The target is thioredoxin domain-containing protein 17 from Parasitengona, possibly a single domain of it: MNEITVNSCSELNETLQQKKNEFRKIFILFTGSKDSEGNSWCPDCVKAEPVVKKTITKYSDQPSSLFVTAFVGARDVWKSAENAFRTSKDYRVRCVPTILKYGTSLRLEENQCADESLLEMLLEEE

The starting design is a 66-residue minibinder: QKELIEELKEILKADSKKDFIIRFEKFVEENGLKFEFDPKDYASDGFEERYWQARVFIYELLRKLQ

A model of the two together, with the target as the first chain:
Amino acid sequence: MNEITVNSCSELNETLQQKKNEFRKIFILFTGSKDSEGNSWCPDCVKAEPVVKKTITKYSDQPSSLFVTAFVGARDVWKSAENAFRTSKDYRVRCVPTILKYGTSLRLEENQCADESLLEMLLEEE
Amino acid sequence: QKELIEELKEILKADSKKDFIIRFEKFVEENGLKFEFDPKDYASDGFEERYWQARVFIYELLRKLQ
Repeated sequence: MNEITVNSCSELNETLQQKKNEFRKIFILFTGSKDSEGNSWCPDCVKAEPVVKKTITKYSDQPSSLFVTAFVGARDVWKSAENAFRTSKDYRVRCVPTILKYGTSLRLEENQCADESLLEMLLEEE
Repeated sequence: QKELIEELKEILKADSKKDFIIRFEKFVEENGLKFEFDPKDYASDGFEERYWQARVFIYELLRKLQ
């Protein structure tokens, strides 16, 4: 499946507006931003990353699917109640990591994002 | 233990989403389990979201019963 990375809620909105008619399924991983050395403040995000990467590789033959990685900010930016990912009625992100099937209410949260069977179930959901 | 695993697998094989939910809710009640539906999208009727969360609950429970 195709992959894109975005670094703000505004960039995510623009990307989805451009891509929504090109893909039948769009999934969004909301995850903690990394520092300049590539380190994450989010332990659950670190645990999920290798499992997510491995799992989406199994669906490389799905050109109609898009997987967007959205970095939600540094820890202090994320913890703000005014963070745009939290306040957005389209995403309503409450925790990281979160994987959302865009256009639906279907999601995996926290340690669920590190469960290969749950990831497969979400990615295969029609 | 083994019977619970088999019952959960049979619930996942339900012929319809409505039958799945009926059997799932009965299973939860009979076994004294706590399923808390956590709606994320108040604009929907919540049925598809409940169906999804119930399936996630079963998969997590099966993982624990191994």

The site is a hydrophobic patch formed by the target's Leu106, Leu108, Leu118, Met121 and Leu122, bordered by charged residues such as Arg94, Arg107, Glu109, Asp115 and Glu125. The binder lays helix 3 across the patch, while the preceding loop reaches toward Arg94. All mutations are in the binder, and residues numbered above 90 always belong to the target. Every structure and every effect on binding here comes from computational prediction, with nothing measured. Each mutant is made from, and compared with, the best design so far, called the reference.

We begin with D38E+W52Y. Asp38, in the loop, forms a salt bridge with Arg94, while Trp52 in helix 3 rests on Leu106, Leu108, Met121 and Leu122 and hydrogen-bonds to the Arg107 backbone. The predicted effect is negative. The pose shifts, Glu38 holds no steady contact, and Tyr52 lies against Ser105, Leu106 and Glu125. The smaller, more polar ring probably covers the patch less well, though the lost salt bridge may matter too.

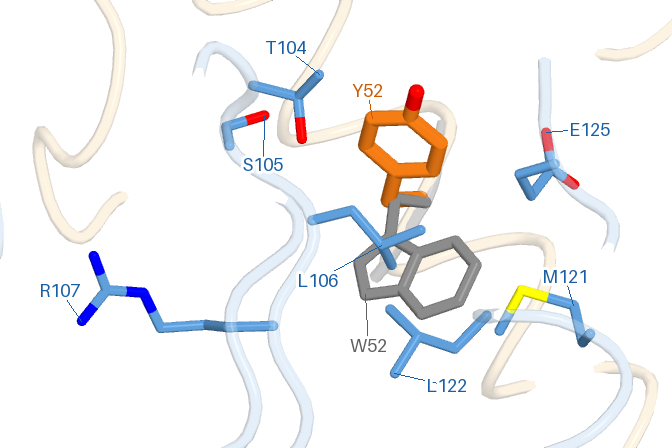
W52Y near Leu106, Met121, Leu122 and Glu125, with the old side chain gray, the new one orange and target residues blue. The close-ups each come from a single predicted structure, whose polar contacts are dashed; only those that persist from model to model count as bonds in the text.

R55K+Y59V alters helix 3, where Arg55 touches Met121 and pairs with Glu125, and Tyr59 leans on Leu118 and Met121. The pair is predicted to stabilize the complex and becomes the reference. Both new residues keep those partners, and Glu48 gains contacts with Thr104 and Ser105, although Glu60 loses a hydrogen bond to Gln112. Compact valine may let the helix settle differently.

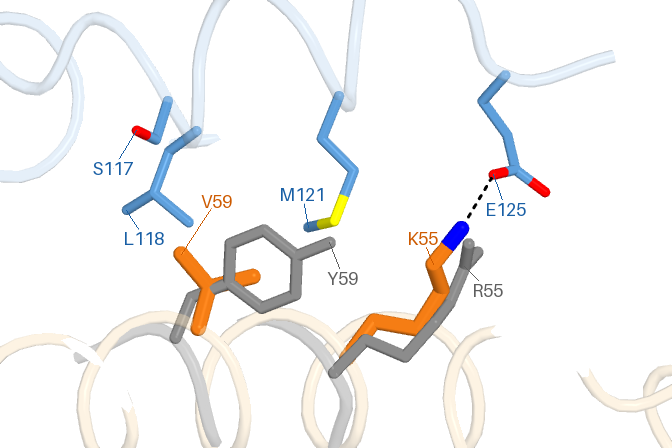
Y59V and R55K beside Leu118, Met121 and Glu125.

Next is K40I+K55R. Lys40, in the loop, pairs with Glu109 but lies against the like-charged Arg94, and Lys55 contacts Met121 and Glu125. The predicted effect is positive, so both mutations carry forward. Ile40 nestles against Arg92, Arg94 and Arg107, Arg55 keeps the same partners, and Glu48 loses its recent contacts. Removing a positive charge from among arginines is the likelier benefit, and their aliphatic stems offer isoleucine a reasonable surface.

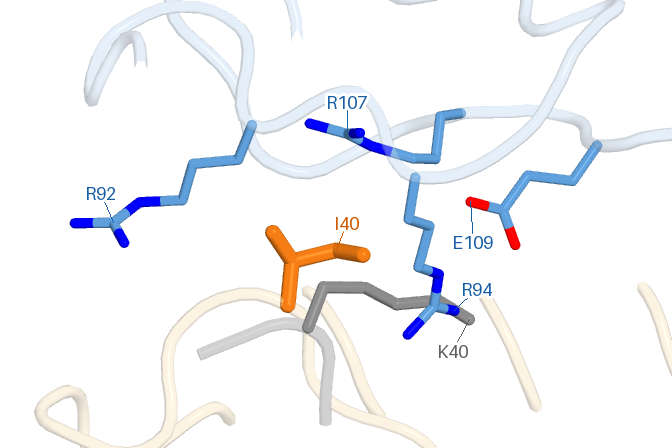
K40I among Arg92, Arg94, Arg107 and Glu109.

D15K+Y42P+R55K changes two loop residues with no steady target contact, along with Arg55 on Met121 and Glu125. This mutant is predicted to be helpful and takes over as the reference. Lys15 stays off the interface, Pro42 grazes Arg92, and Lys55 matches the arginine's contacts. Meanwhile Asp41 gains a salt bridge with Arg92, and Glu48 again hydrogen-bonds to the Ser105 backbone. Proline may hold the loop in a shape that presents Asp41, but its contribution is not isolated.

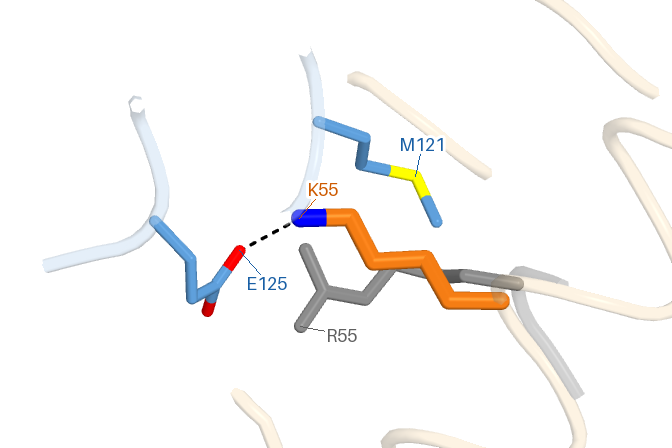
R55K next to Met121 and Glu125.

In D38E+E49H, the Arg94 partner Asp38 changes together with Glu49, a helix 3 residue that sits against Ser105 and shares a backbone hydrogen bond with it. The predicted effect is strongly negative. Glu38 keeps the salt bridge and His49 the hydrogen bond, but the packing against Ser105 goes, and Ile40 slips off Arg92 and Arg94. Both the helix and the loop appear less well seated.

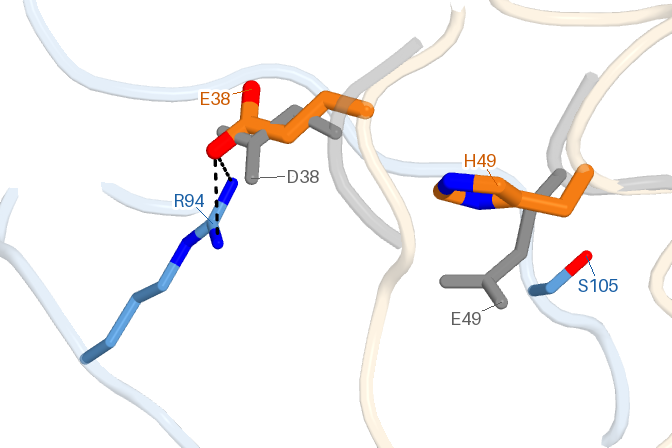
E49H and D38E with Ser105 and Arg94.

I40M+Y51H+R63I involves Ile40 among the arginines and two helix 3 residues: Tyr51, which rests on and hydrogen-bonds to Glu125, and Arg63, which pairs with Asp115. It is predicted to destabilize the complex. Met40 misses Arg94, His51 has no steady contact, and Ile63 only brushes Asp115. Glu60 regains Gln112, but that presumably cannot offset weaker ties to both acidic residues.

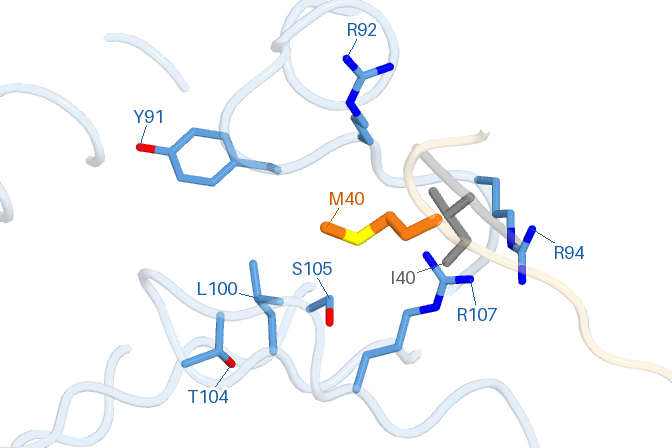
I40M near Arg92, Arg94 and Arg107.

E49H+F57A replaces Glu49 at Ser105 and Phe57, a helix 3 residue with no steady target contact. The combination is predicted to be very harmful. His49 again retains only the backbone hydrogen bond, and Ala57 remains away from the target. That small change hardly explains the size of the effect; losing phenylalanine could also loosen the binder's own fold.

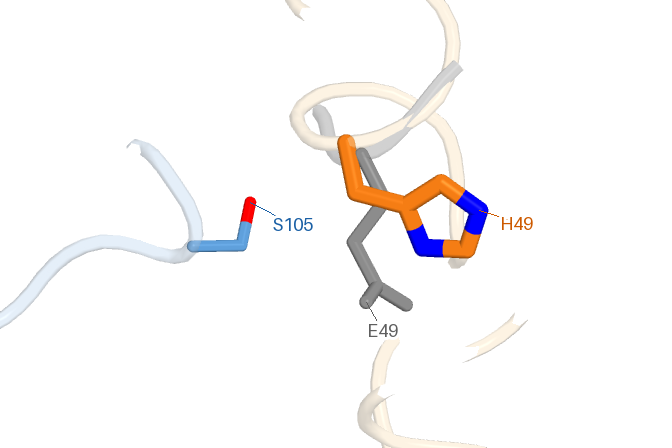
E49H beside Ser105.

E49H+E60Q removes two acids from helix 3, one lying against Ser105 and the other against Leu118. Here the mutant is predicted to destabilize the complex severely. Both new residues preserve the old contacts, and Asp38 comes near the like-charged Glu109, so the contacts explain little. Histidine at 49 is the common thread with the previous large losses, although it never appears alone.

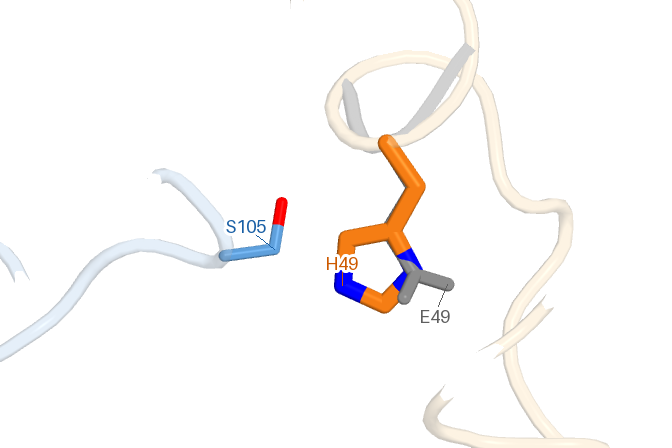
E49H and the target's Ser105.

With D38E+Y51R, the affected contacts are the Asp38 salt bridge to Arg94 and the hold of Tyr51 on Glu125. The predicted effect is negative. Arg51 makes a salt bridge with Glu125, but Glu38 loses its partner and Glu48 lets go of Ser105 and Leu106. One attractive charge pair apparently does not make up for these losses.

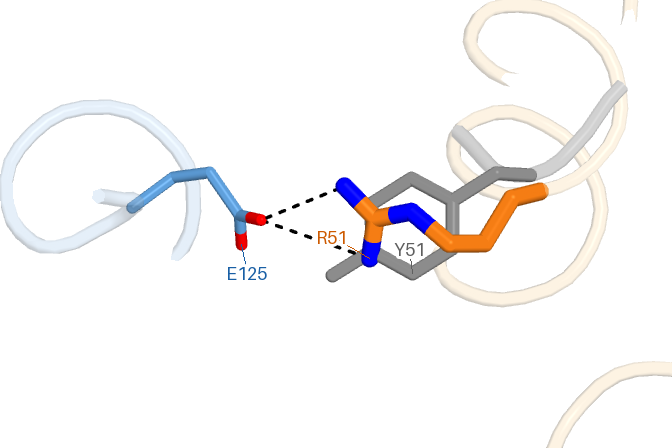
Y51R facing Glu125.

E29K+D38E+E49H combines a charge reversal in helix 2, where Glu29 has no steady target contact, with changes to the partners of Arg94 and Ser105. A large destabilization of the complex is predicted. Lys29 makes no contact, Glu38 keeps its salt bridge, His49 keeps just the backbone hydrogen bond, and Ile40 leaves Arg94. The resemblance to D38E+E49H suggests that the shared mutations are responsible.

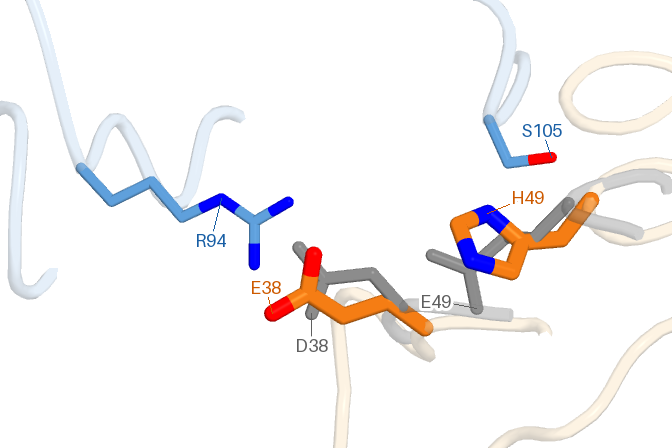
E49H and D38E alongside Ser105 and Arg94.

L33F+D41G changes two loop residues: Leu33 has no steady target contact, whereas Asp41 lies against Arg92 in a salt bridge. The pair is predicted to be harmful. Phe33 stays clear of the target, and Gly41 scarcely reaches Arg92. Losing the carboxylate is the simplest explanation, perhaps compounded by a more flexible loop.

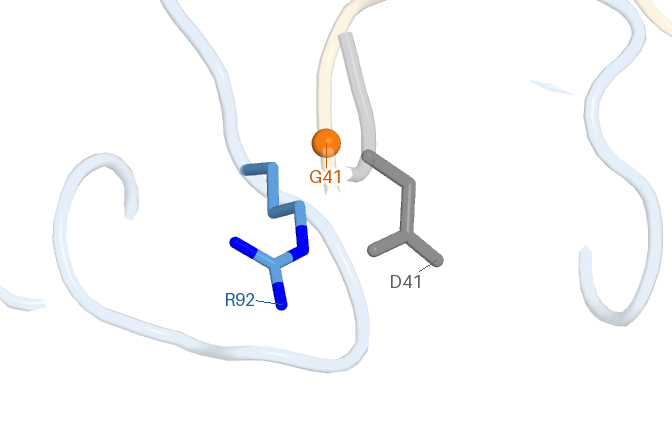
D41G near Arg92.

I40P+D41G+E60Q replaces Ile40 and Asp41, which both engage the arginine cluster, and Glu60 on Leu118. The predicted effect is negative and large. Gln60 stays on Leu118, but neither Pro40 nor Gly41 holds a steady contact, and Glu49 loses its hydrogen bond to Ser105. Proline followed by glycine probably reshapes the loop while removing the side chains that anchor it.

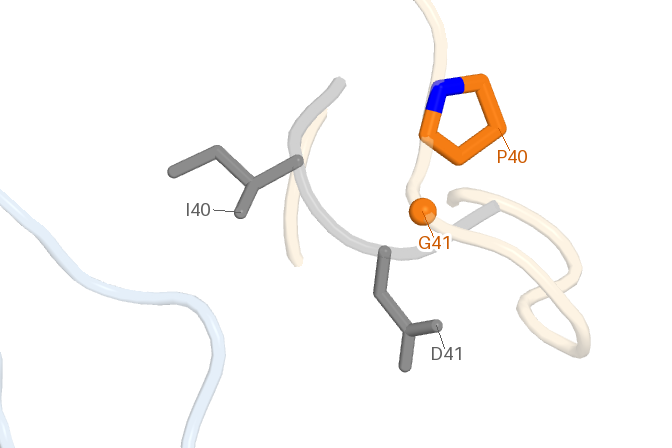
I40P and D41G, with the old binder overlaid on the new pose and no target residue close enough to draw.

R63K+K64L sits at the end of helix 3, where Arg63 pairs with Asp115 and Lys64 has no steady target contact. It is predicted to be harmless but no improvement, so the reference stands. Lys63 maintains the salt bridge and Leu64 makes no contact, suggesting that either basic residue serves at 63.

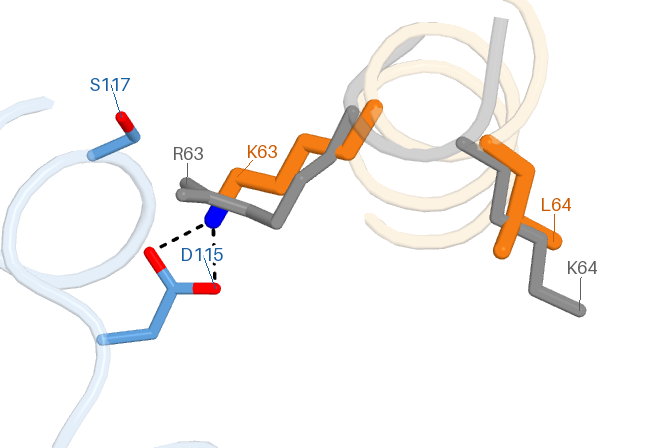
R63K and K64L near Asp115 and Ser117.

D41E+R63H alters the salt-bridge partners of Arg92 and Asp115. The predicted effect is essentially neutral, and neither mutation is kept. Glu41 still pairs with Arg92 and His63 hydrogen-bonds to Asp115, while Glu49 loses its hydrogen bond to Ser105. Both positions seem to accept a substitute that preserves a polar link.

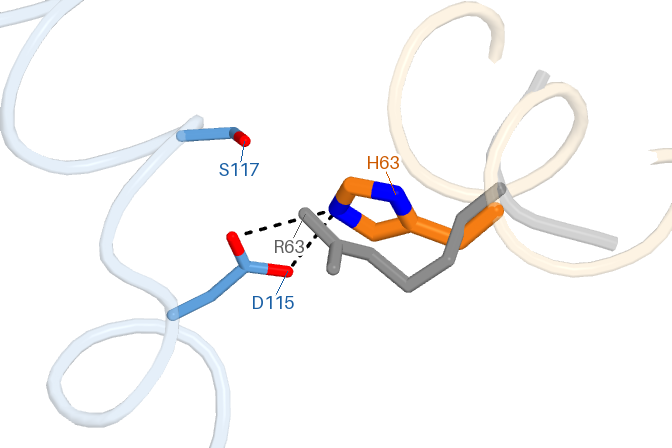
R63H beside Asp115 and Ser117.

K55F+R63N removes two positive charges from helix 3, those of Lys55, on Met121 and Glu125, and Arg63, on Asp115. This is predicted to be highly harmful. Phe55 retains Met121 but loses Glu125, as does Tyr51, while Asn63 hydrogen-bonds to Asp115. Since a hydrogen bond sufficed with His63, the release of Glu125 is the more likely cause.

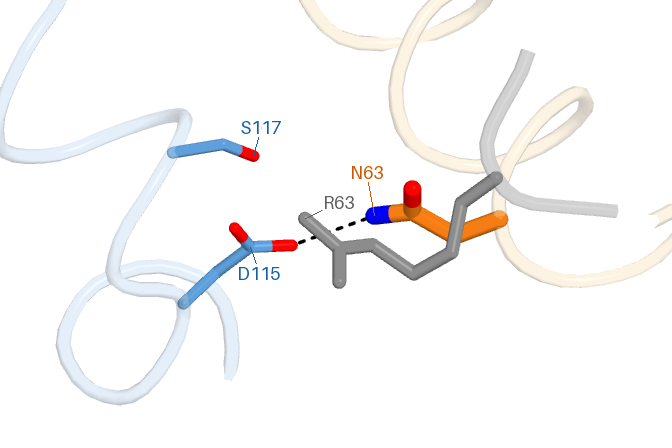
R63N with Asp115 and Ser117.

E49S+V56E+E60G changes Glu49 at Ser105, plus Val56 and Glu60, which both rest on Leu118. The mutant is predicted to destabilize the complex greatly. The prediction settles on no reliable pose, so new contacts cannot be read. Plausibly, Glu56 forces a charge against the hydrophobic patch while Gly60 weakens the helix.

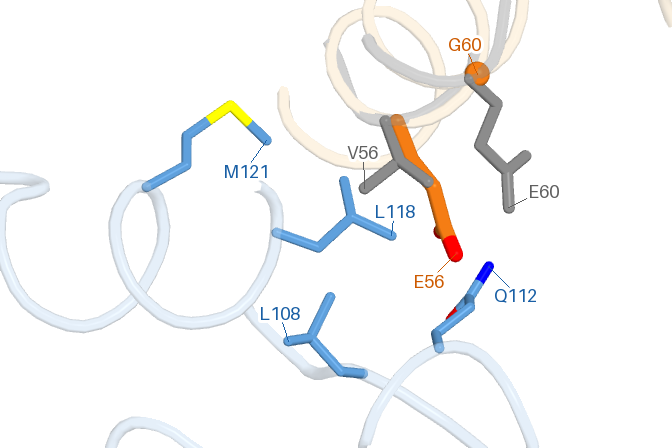
V56E and E60G overlaid on the earlier design's pose, near Leu108, Gln112, Leu118 and Met121.

The best design overall is the reference established by D15K+Y42P+R55K. It differs from the start by D15K+K40I+Y42P+R55K+Y59V, is predicted to bind far better, and has a confidently modelled interface. Its sequence is: QKELIEELKEILKAKSKKDFIIRFEKFVEENGLKFEFDPIDPASDGFEERYWQAKVFIVELLRKLQ

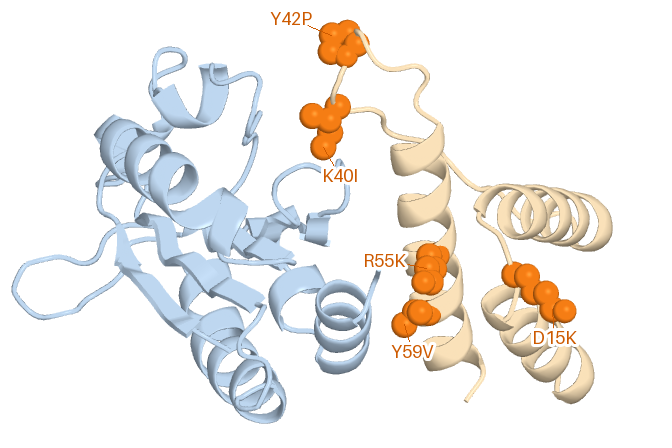
The final complex, with the target pale blue, the binder pale orange and the side chains that differ from the start as orange spheres.

For this target, the predictions favor a helix with a large aromatic residue, Trp52, on the leucine and methionine patch, and small hydrophobic ones, Val56 and Val59, at Leu118. Around that center they favor lysine or arginine at 55 and tyrosine at 51 for Glu125, glutamates at 48 and 49 by Ser105, and a basic or hydrogen-bonding residue at 63 for Asp115. In the loop, the arginine cluster is best met by Asp38, a nonpolar Ile40 and an acid at 41, followed by Pro42.

Because the mutations all came in combination, individual warnings remain inferences. The predictions argue most consistently against histidine at 49, and also against glutamate at 38, a smaller ring at 52, lysine among the arginines, glycine at 41, a charge at 56, and anything that releases Glu125.